Designing a minibinder for a bacterial metallo-beta-lactamase domain-containing protein

The binder covers a surface where strands, loops and helices of this bacterial protein meet, presenting methionines, leucines and aromatic rings alongside several charged side chains.

Target sequence: MPSFPPALAHNAIEEILPDLFFVSGAMETVLMDLDWQFSRNMTIVRDGERLILINTVRLDDDGLAELDRLGKVTDVIRLGALHGRDDAFYVDRYQAQYWVMPGLEPEDQSGSERETNVLGQTLPLSDASLFQFQTTKLPEGVLHLQRDGGILIACDALQNWLKPDEHFCDASRQRMEQMGFFTPANIGPVWLQAAEPAAEDFNRLKTLNFKHVLCGHGQPLLDNAKEDFSATFDRVFHCQA

Starting binder, 65 residues: RDAARRLMSLIERFDPSSEEDMEMIMEMLRELFEEMMEEGDEDDAKKIENEVMMIAMLVIIRFNF

Predicted starting complex, target first:
Amino acid sequence: MPSFPPALAHNAIEEILPDLFFVSGAMETVLMDLDWQFSRNMTIVRDGERLILINTVRLDDDGLAELDRLGKVTDVIRLGALHGRDDAFYVDRYQAQYWVMPGLEPEDQSGSERETNVLGQTLPLSDASLFQFQTTKLPEGVLHLQRDGGILIACDALQNWLKPDEHFCDASRQRMEQMGFFTPANIGPVWLQAAEPAAEDFNRLKTLNFKHVLCGHGQPLLDNAKEDFSATFDRVFHCQA
Amino acid sequence: RDAARRLMSLIERFDPSSEEDMEMIMEMLRELFEEMMEEGDEDDAKKIENEVMMIAMLVIIRFNF
């Protein structure tokens, strides 16, 4: 019965590290007669035969066929208040378990067809833990995977847009340049304004052992992610590790 | 400026599926846009424009426009 909007343009699914996949796609809309179009990313973790989708992006039929060849989708994770637009499509299509950060669960589940799981000490992933921002006005988390020297999977707090990509319209390129989005190893400018985090959250994040970061926005940052993001945290919040 | 802060605070509390909340958000955003267009100082106008566009983007994301 549910009807979902059609898929928007997206790239091919890429394997970034073993059993870790990444796909970027368009987000587009009109607000106040202004055109908006920019990119967002889905991260796909394979755990045995299972696929866990994080920060979902609706794929077209060819993309869904490719996804199905990678494994069996069993879980969808929402890491932040400012994401989740396509999650219901995947939950419905695959009868997947849905997991959200504490504070994002529905207030009233009457009429809900599927239960929402809350991320915490229980996660749908092996060898992973949840980092939770504790000072923010909006719930947000980062998954910390132990594989490959440590991987962070972030939502809106950490971003890595070096420049506009093929999913940007000209107006969005100009507006988002002015907002400060095109900065490597960045803290999301809109998220920063909305969530108002304190330095102590980033001091805690710096204590994690990781080499790589995959974000809800911008390209993967591999190998040197801890150094690059730590420099940003220090600059923005005057942190001293 | 004060209106922008109030709108940001209200956005985090509003129900994304509520038509009444959406109408209130859109009216407050419209008022901010009009304030932006009335600012005569070029440097102040650029700051206000940037702030208004960041709020518009937040509305898009938060309310699934």

The binder's third helix lies against target strand residues L31, L34, W36 and F38, loop residue L82, and helix residues including M179 and V190. Its second helix meets target L31 and M32, and its first reaches target K137, Q193 and A194.

Every structure and binding outcome here is computed, not measured. Each candidate is built from and compared with the working design, the best so far. Edited positions always belong to the binder.

1. Q: With M to I at position 53, I to L at 61 and F to W at 65, would the complex be more or less stable? A: Less stable, by prediction. The original residues touch target L34, W36 and R175 (position 53), L82 (61), and T29 and L31 (65). The candidate cannot be placed reliably, leaving the cause open.

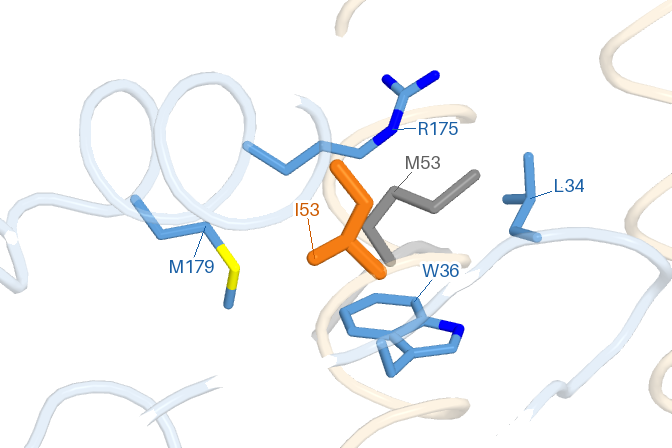
M to I at position 53 near target L34, W36, R175 and M179, with the old side chain gray, the new orange and target residues blue. Dashes in these pictures mark polar contacts in a single prediction; the text follows the consensus of the predictions, so the two can differ.

2. Q: Do I to H at position 60 and F to D at 65 disrupt association with the target? A: Yes, predicted association is severely disrupted. Both original residues contact target T29 and L31, and no dependable pose remains. Polar replacements may suit this greasy patch poorly.

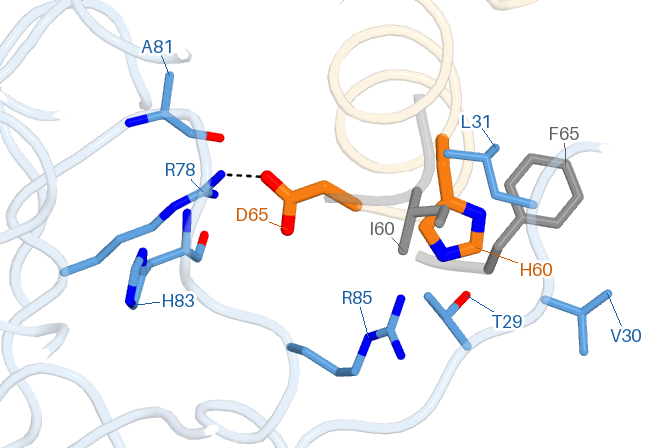
I to H at position 60 and F to D at 65, with target T29, L31 and R85.

3. Q: What is the expected binding outcome of L to F at position 58 and I to F at 61? A: Probably improved binding. Position 58 keeps target L82, V190 and A194, while 61 reaches beyond target L82 to F38 and H217. The ring may fill spare room there, though neither edit is tested alone. Both enter the working design.

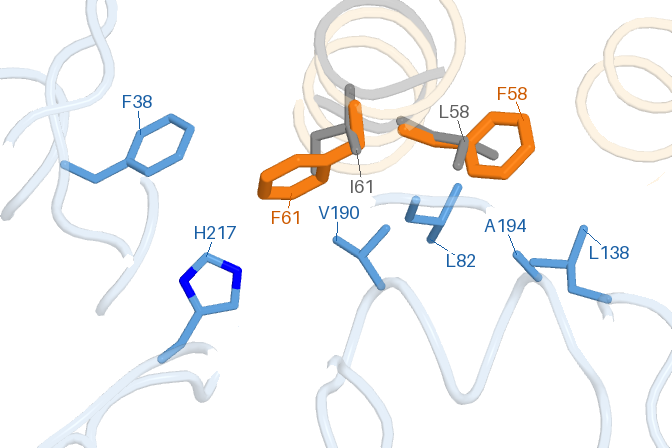
L to F at position 58 and I to F at 61, with target F38, L82, V190 and H217.

4. Q: Would you expect M to I at position 26 and F to Y at 33 to help the binder engage the target? A: No, predicted engagement seems unaffected. Position 26 still touches target L31, while 33 lets go of target M32, apparently at little cost. Neither edit is kept.

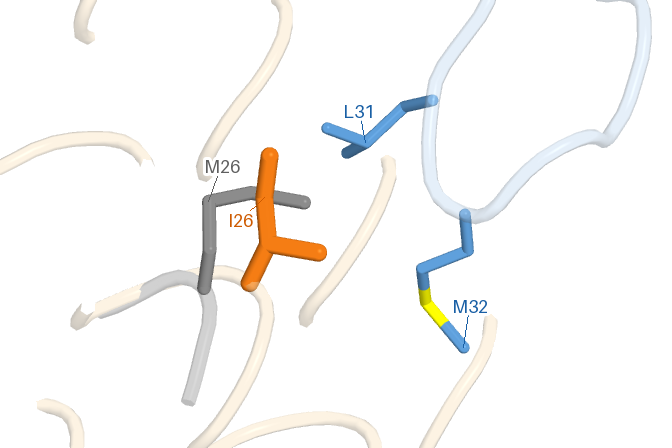
M to I at position 26, beside target L31 and M32.

5. Q: How do A to E at position 56, M to Q at 57 and F to Y at 58 alter recognition of the target? A: Predicted recognition worsens greatly. The old residues cover hydrophobic target side chains including W36, F38, L82 and V190. No reliable pose emerges, plausibly because burying polar groups there is costly.

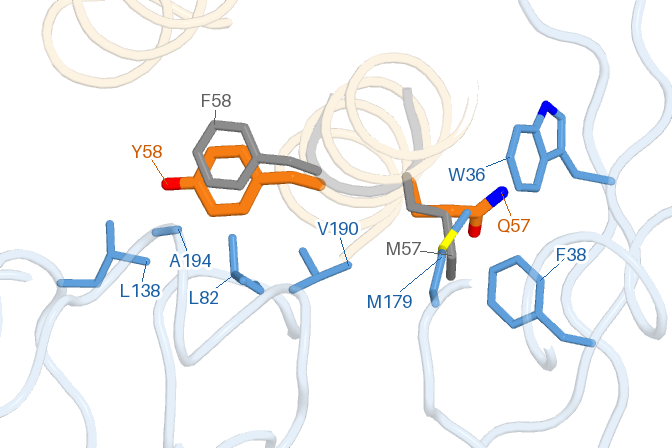
M to Q at position 57 and F to Y at 58, overlaid on the earlier pose near target W36, F38 and V190.

6. Q: With M to W at position 57 and F to W at 61, would the complex be more or less stable? A: Less stable in the model. Position 57 trades target F38 for R175 and V190, while 61 adds packing and hydrogen bonds to target D156 and H217. These richer contacts do not explain the decline; crowding is one possibility.

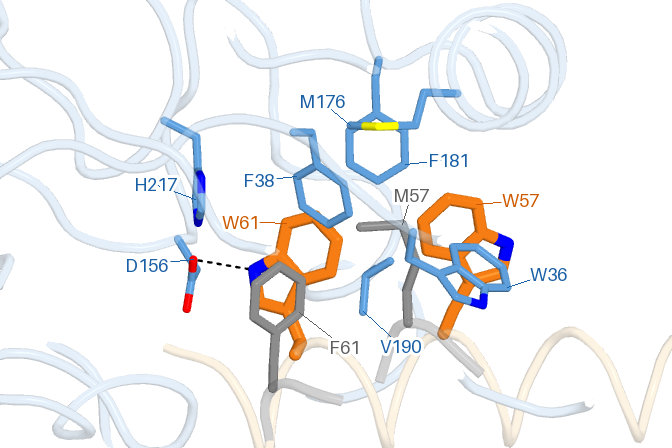
M to W at position 57 and F to W at 61, with target W36, D156, F181 and H217.

7. Q: Do M to I at position 26 and F to M at 65 disrupt association? A: No, predicted association is about the same. Position 26 retains target L31. Position 65, previously grazing target R85, settles against target M27, F38, L82 and H217, among others. Losses elsewhere, including binder F61's contact with target H217, may offset this. The working design stays.

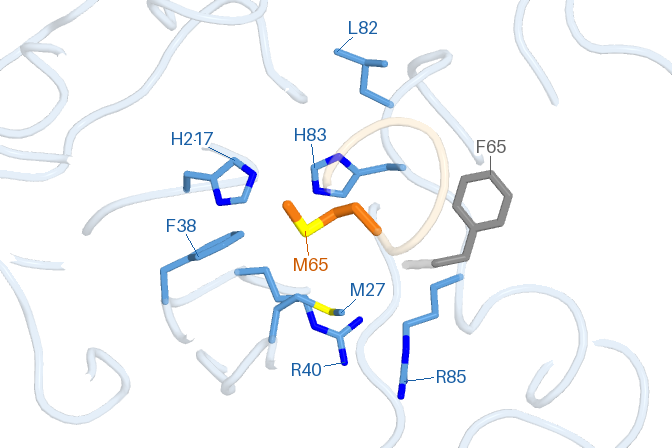
F to M at position 65 near target M27, F38 and H217, with the old binder overlaid on the new pose.

8. Q: What is the expected binding outcome of M to Y at position 57 and F to H at 65? A: Probably diminished binding. Position 57 exchanges target M179 for V190, and 65 still only brushes the surface. A rigid ring may fit poorly at 57, but the contacts give no clear explanation.

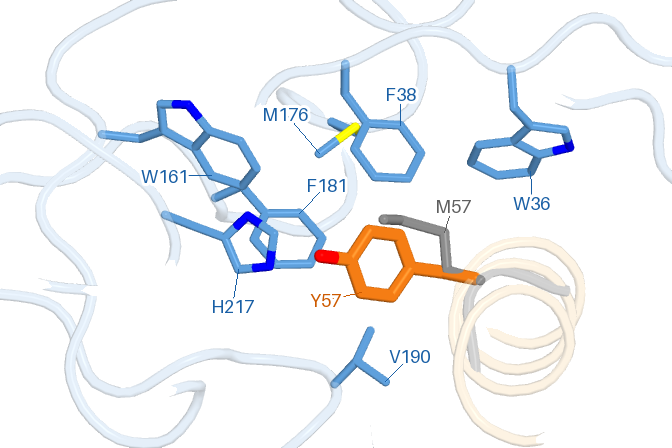
M to Y at position 57, among target W36, F38, F181 and V190.

9. Q: Would you expect F to A at position 33 and I to A at 60 to help engagement? A: No, they are predicted to hinder it. Position 33 nearly loses target M32, while 60 keeps target L31 but loses T29 and W36. Alanine seems too short to cover these strands.

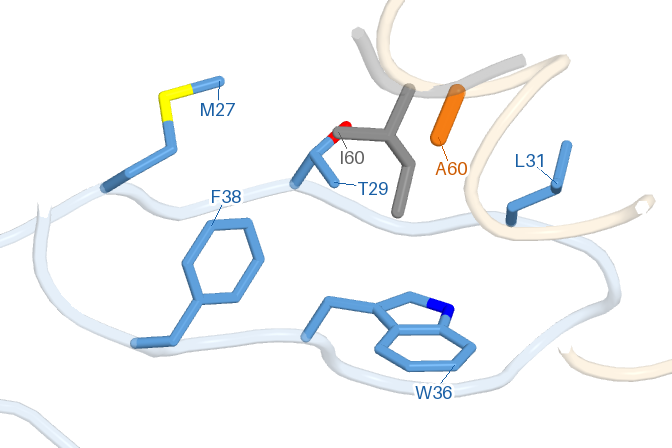
I to A at position 60, beside target T29, L31 and W36.

10. Q: How do N to S at position 50 and M to R at 53 alter recognition? A: Modelled recognition worsens sharply. Binder N50 only skims target Q178 and M179, whereas binder M53 rests on target L34, W36, R175 and M179. The candidate has no trustworthy pose. Arginine may be unwelcome among hydrophobic groups and near another positive charge.

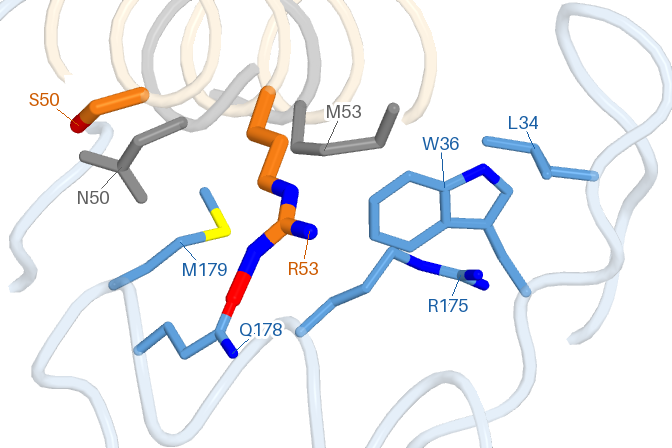
N to S at position 50 and M to R at 53, with target W36, R175 and M179.

11. Q: With M to I at position 26 and F to M at 58, would the complex be more or less stable? A: Less stable, as computed. Position 26 loosens against target L31, and 58 swaps target L82 for Q193. The edit at 26 also appears in two neutral candidates, which points toward 58 without proving it responsible.

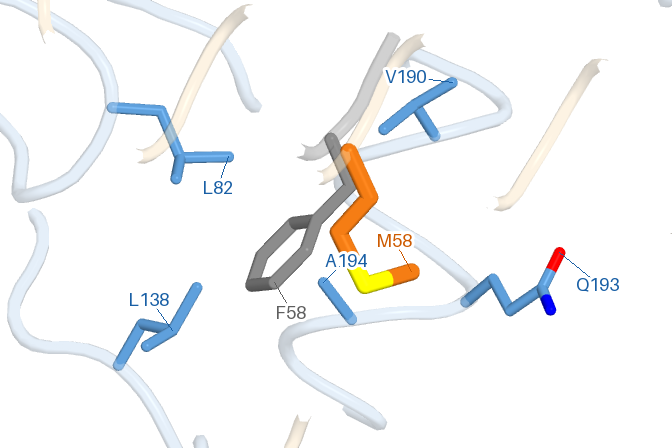
F to M at position 58, with target L82, V190, Q193 and A194.

12. Q: Do I to H at position 60 and R to E at 62 disrupt association? A: Yes, predicted association suffers greatly. Binder I60 covers target T29, L31 and W36, and binder R62 touches target L82; the candidate finds no convincing placement. Histidine at 60 again accompanies a large loss, although both times with a new negative charge nearby.

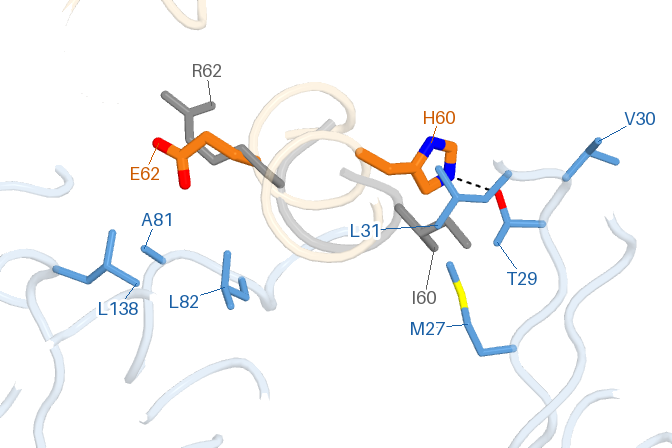
I to H at position 60 and R to E at 62, with target T29, L31 and L82.

13. Q: What is the expected binding outcome of M to K at position 22 and F to Q at 65? A: Probably unchanged binding. Position 22 makes no lasting contact either way. Position 65 goes from grazing target R85 to hydrogen bonding with the target's L82 to R85 loop and H217. Those bonds may merely repay the cost of shedding water. Neither edit is kept.

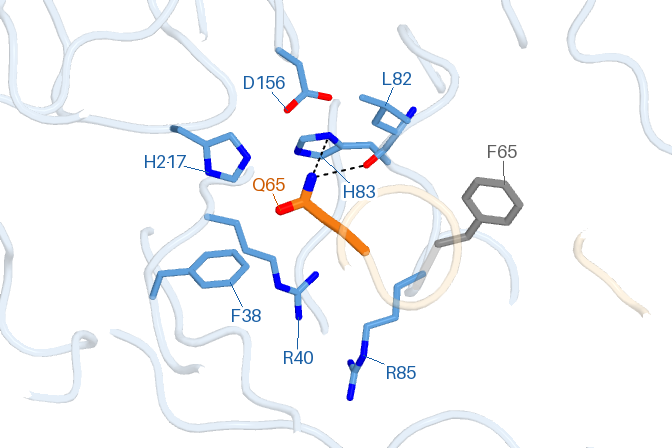
F to Q at position 65 near target H83, R85 and H217, with the old binder overlaid on the new pose.

14. Q: Would you expect M to Q at position 54 and M to K at 57 to help engagement? A: No, they are expected to hinder it severely. The methionines cover a largely hydrophobic stretch including target W36, F38, M179, F181 and V190. No credible pose remains, consistent with a penalty for burying polar or charged groups.

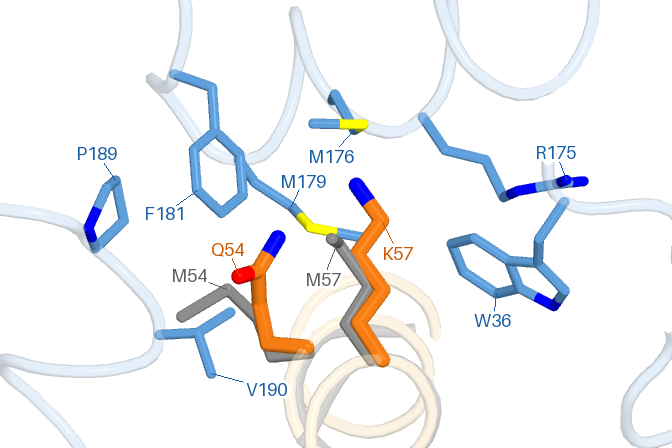
M to Q at position 54 and M to K at 57, overlaid on the earlier pose near target W36, M179 and V190.

15. Q: How do S to D at position 9, E to I at 12 and A to I at 56 alter recognition? A: Predicted recognition improves. Position 9, previously without a steady partner, forms a salt bridge with target K137. Position 12 adds target K137 to L138, and 56 extends from target W36 to L31 and M32. Charge pairing and fuller packing may both contribute. All three edits join the working design.

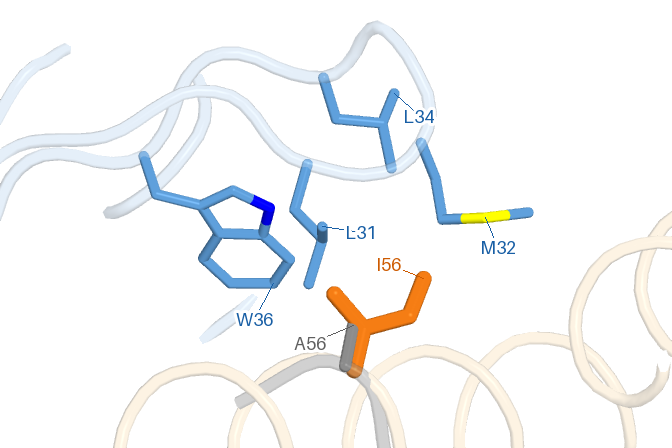
A to I at position 56, beside target L31, M32 and W36.

16. Q: With D to N at position 9 and R to W at 62, would the complex be more or less stable? A: About equally stable, by prediction. Aspartate pairs with target K137 but sits near the like-charged target E196; asparagine hydrogen bonds to both, perhaps an even trade. Position 62 shifts from target L82 to L138. The working design stays.

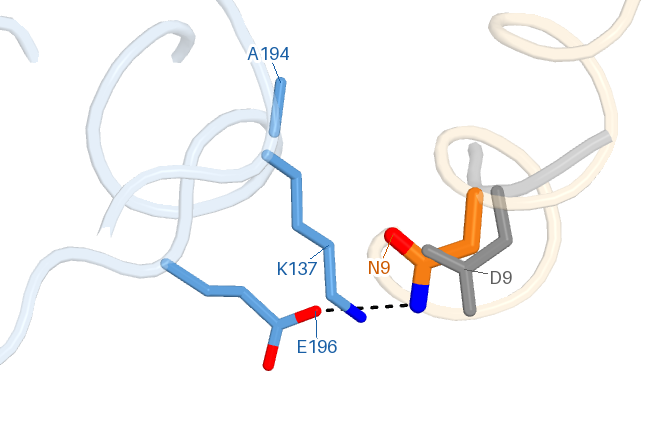
D to N at position 9, near target K137 and E196.

17. Q: Do M to L at position 57 and F to L at 58 disrupt association? A: No, predicted association is promoted. Position 57 loses target M176 but keeps W36, F38, M179, F181 and V190. Position 58, back to its starting residue, loses target L138 but keeps L82, V190 and A194. These contacts do not explain the gain; leucine's shape may fit better. Both edits are carried forward.

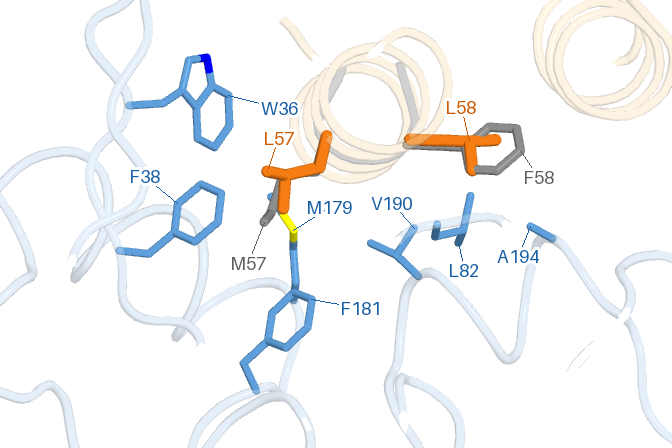
M to L at position 57 and F to L at 58, with target W36, F38, L82 and V190.

18. Q: What is the expected binding outcome of L to Y at position 29 and M to G at 53? A: Probably greatly diminished binding. Position 29 still touches target M32, but 53 loses target L34 and R175 and scarcely reaches W36 and M179. Glycine likely leaves a gap and may weaken the helix. Neither edit is kept.

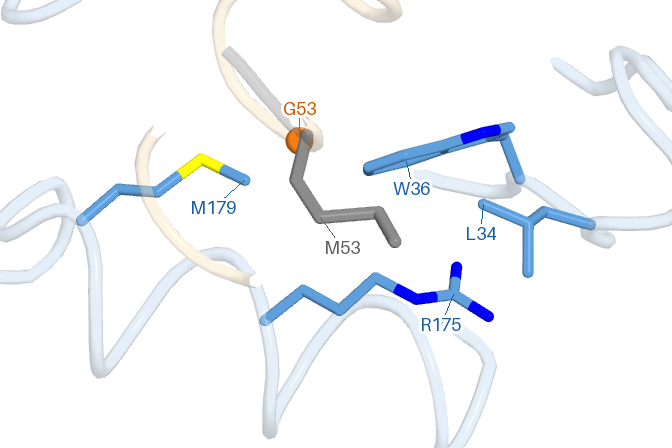
M to G at position 53, beside target L34, W36, R175 and M179.

The best design overall is candidate 17: RDAARRLMDLIIRFDPSSEEDMEMIMEMLRELFEEMMEEGDEDDAKKIENEVMMIILLVIFRFNF

Its predicted binding is far better than the starting binder's, and its interface is modelled with confidence. It carries S to D at position 9, E to I at 12, A to I at 56, M to L at 57 and I to F at 61.

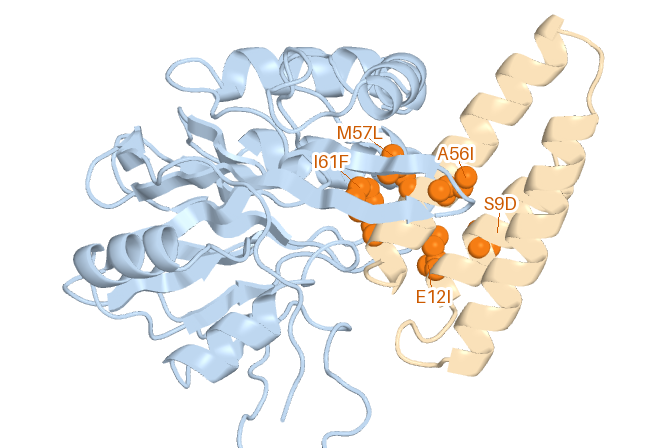
The final complex, with the target pale blue, the binder pale orange and side chains that differ from the start as orange spheres.

The predictions favor a hydrophobic face on the binder's third helix, although grouped edits make each preference an inference. Methionines at 53 and 54 span target L34, W36, M179 and V190. Isoleucines at 56 and 60 cover target L31 and W36. Leucine suits 57, among the target's aromatic rings, and 58, against target L82 and V190, while phenylalanine at 61 reaches target F38 and L82. On the first helix, aspartate or asparagine at 9 and isoleucine at 12 suit the area around target K137. Positions 22, 26 and 65 appear more forgiving.

The predictions argue against polar or charged groups on the central face, against cutting 53 or 60 down to tiny residues, and against large rings at 57. They favor well-fitted hydrophobic side chains over simply adding contacts.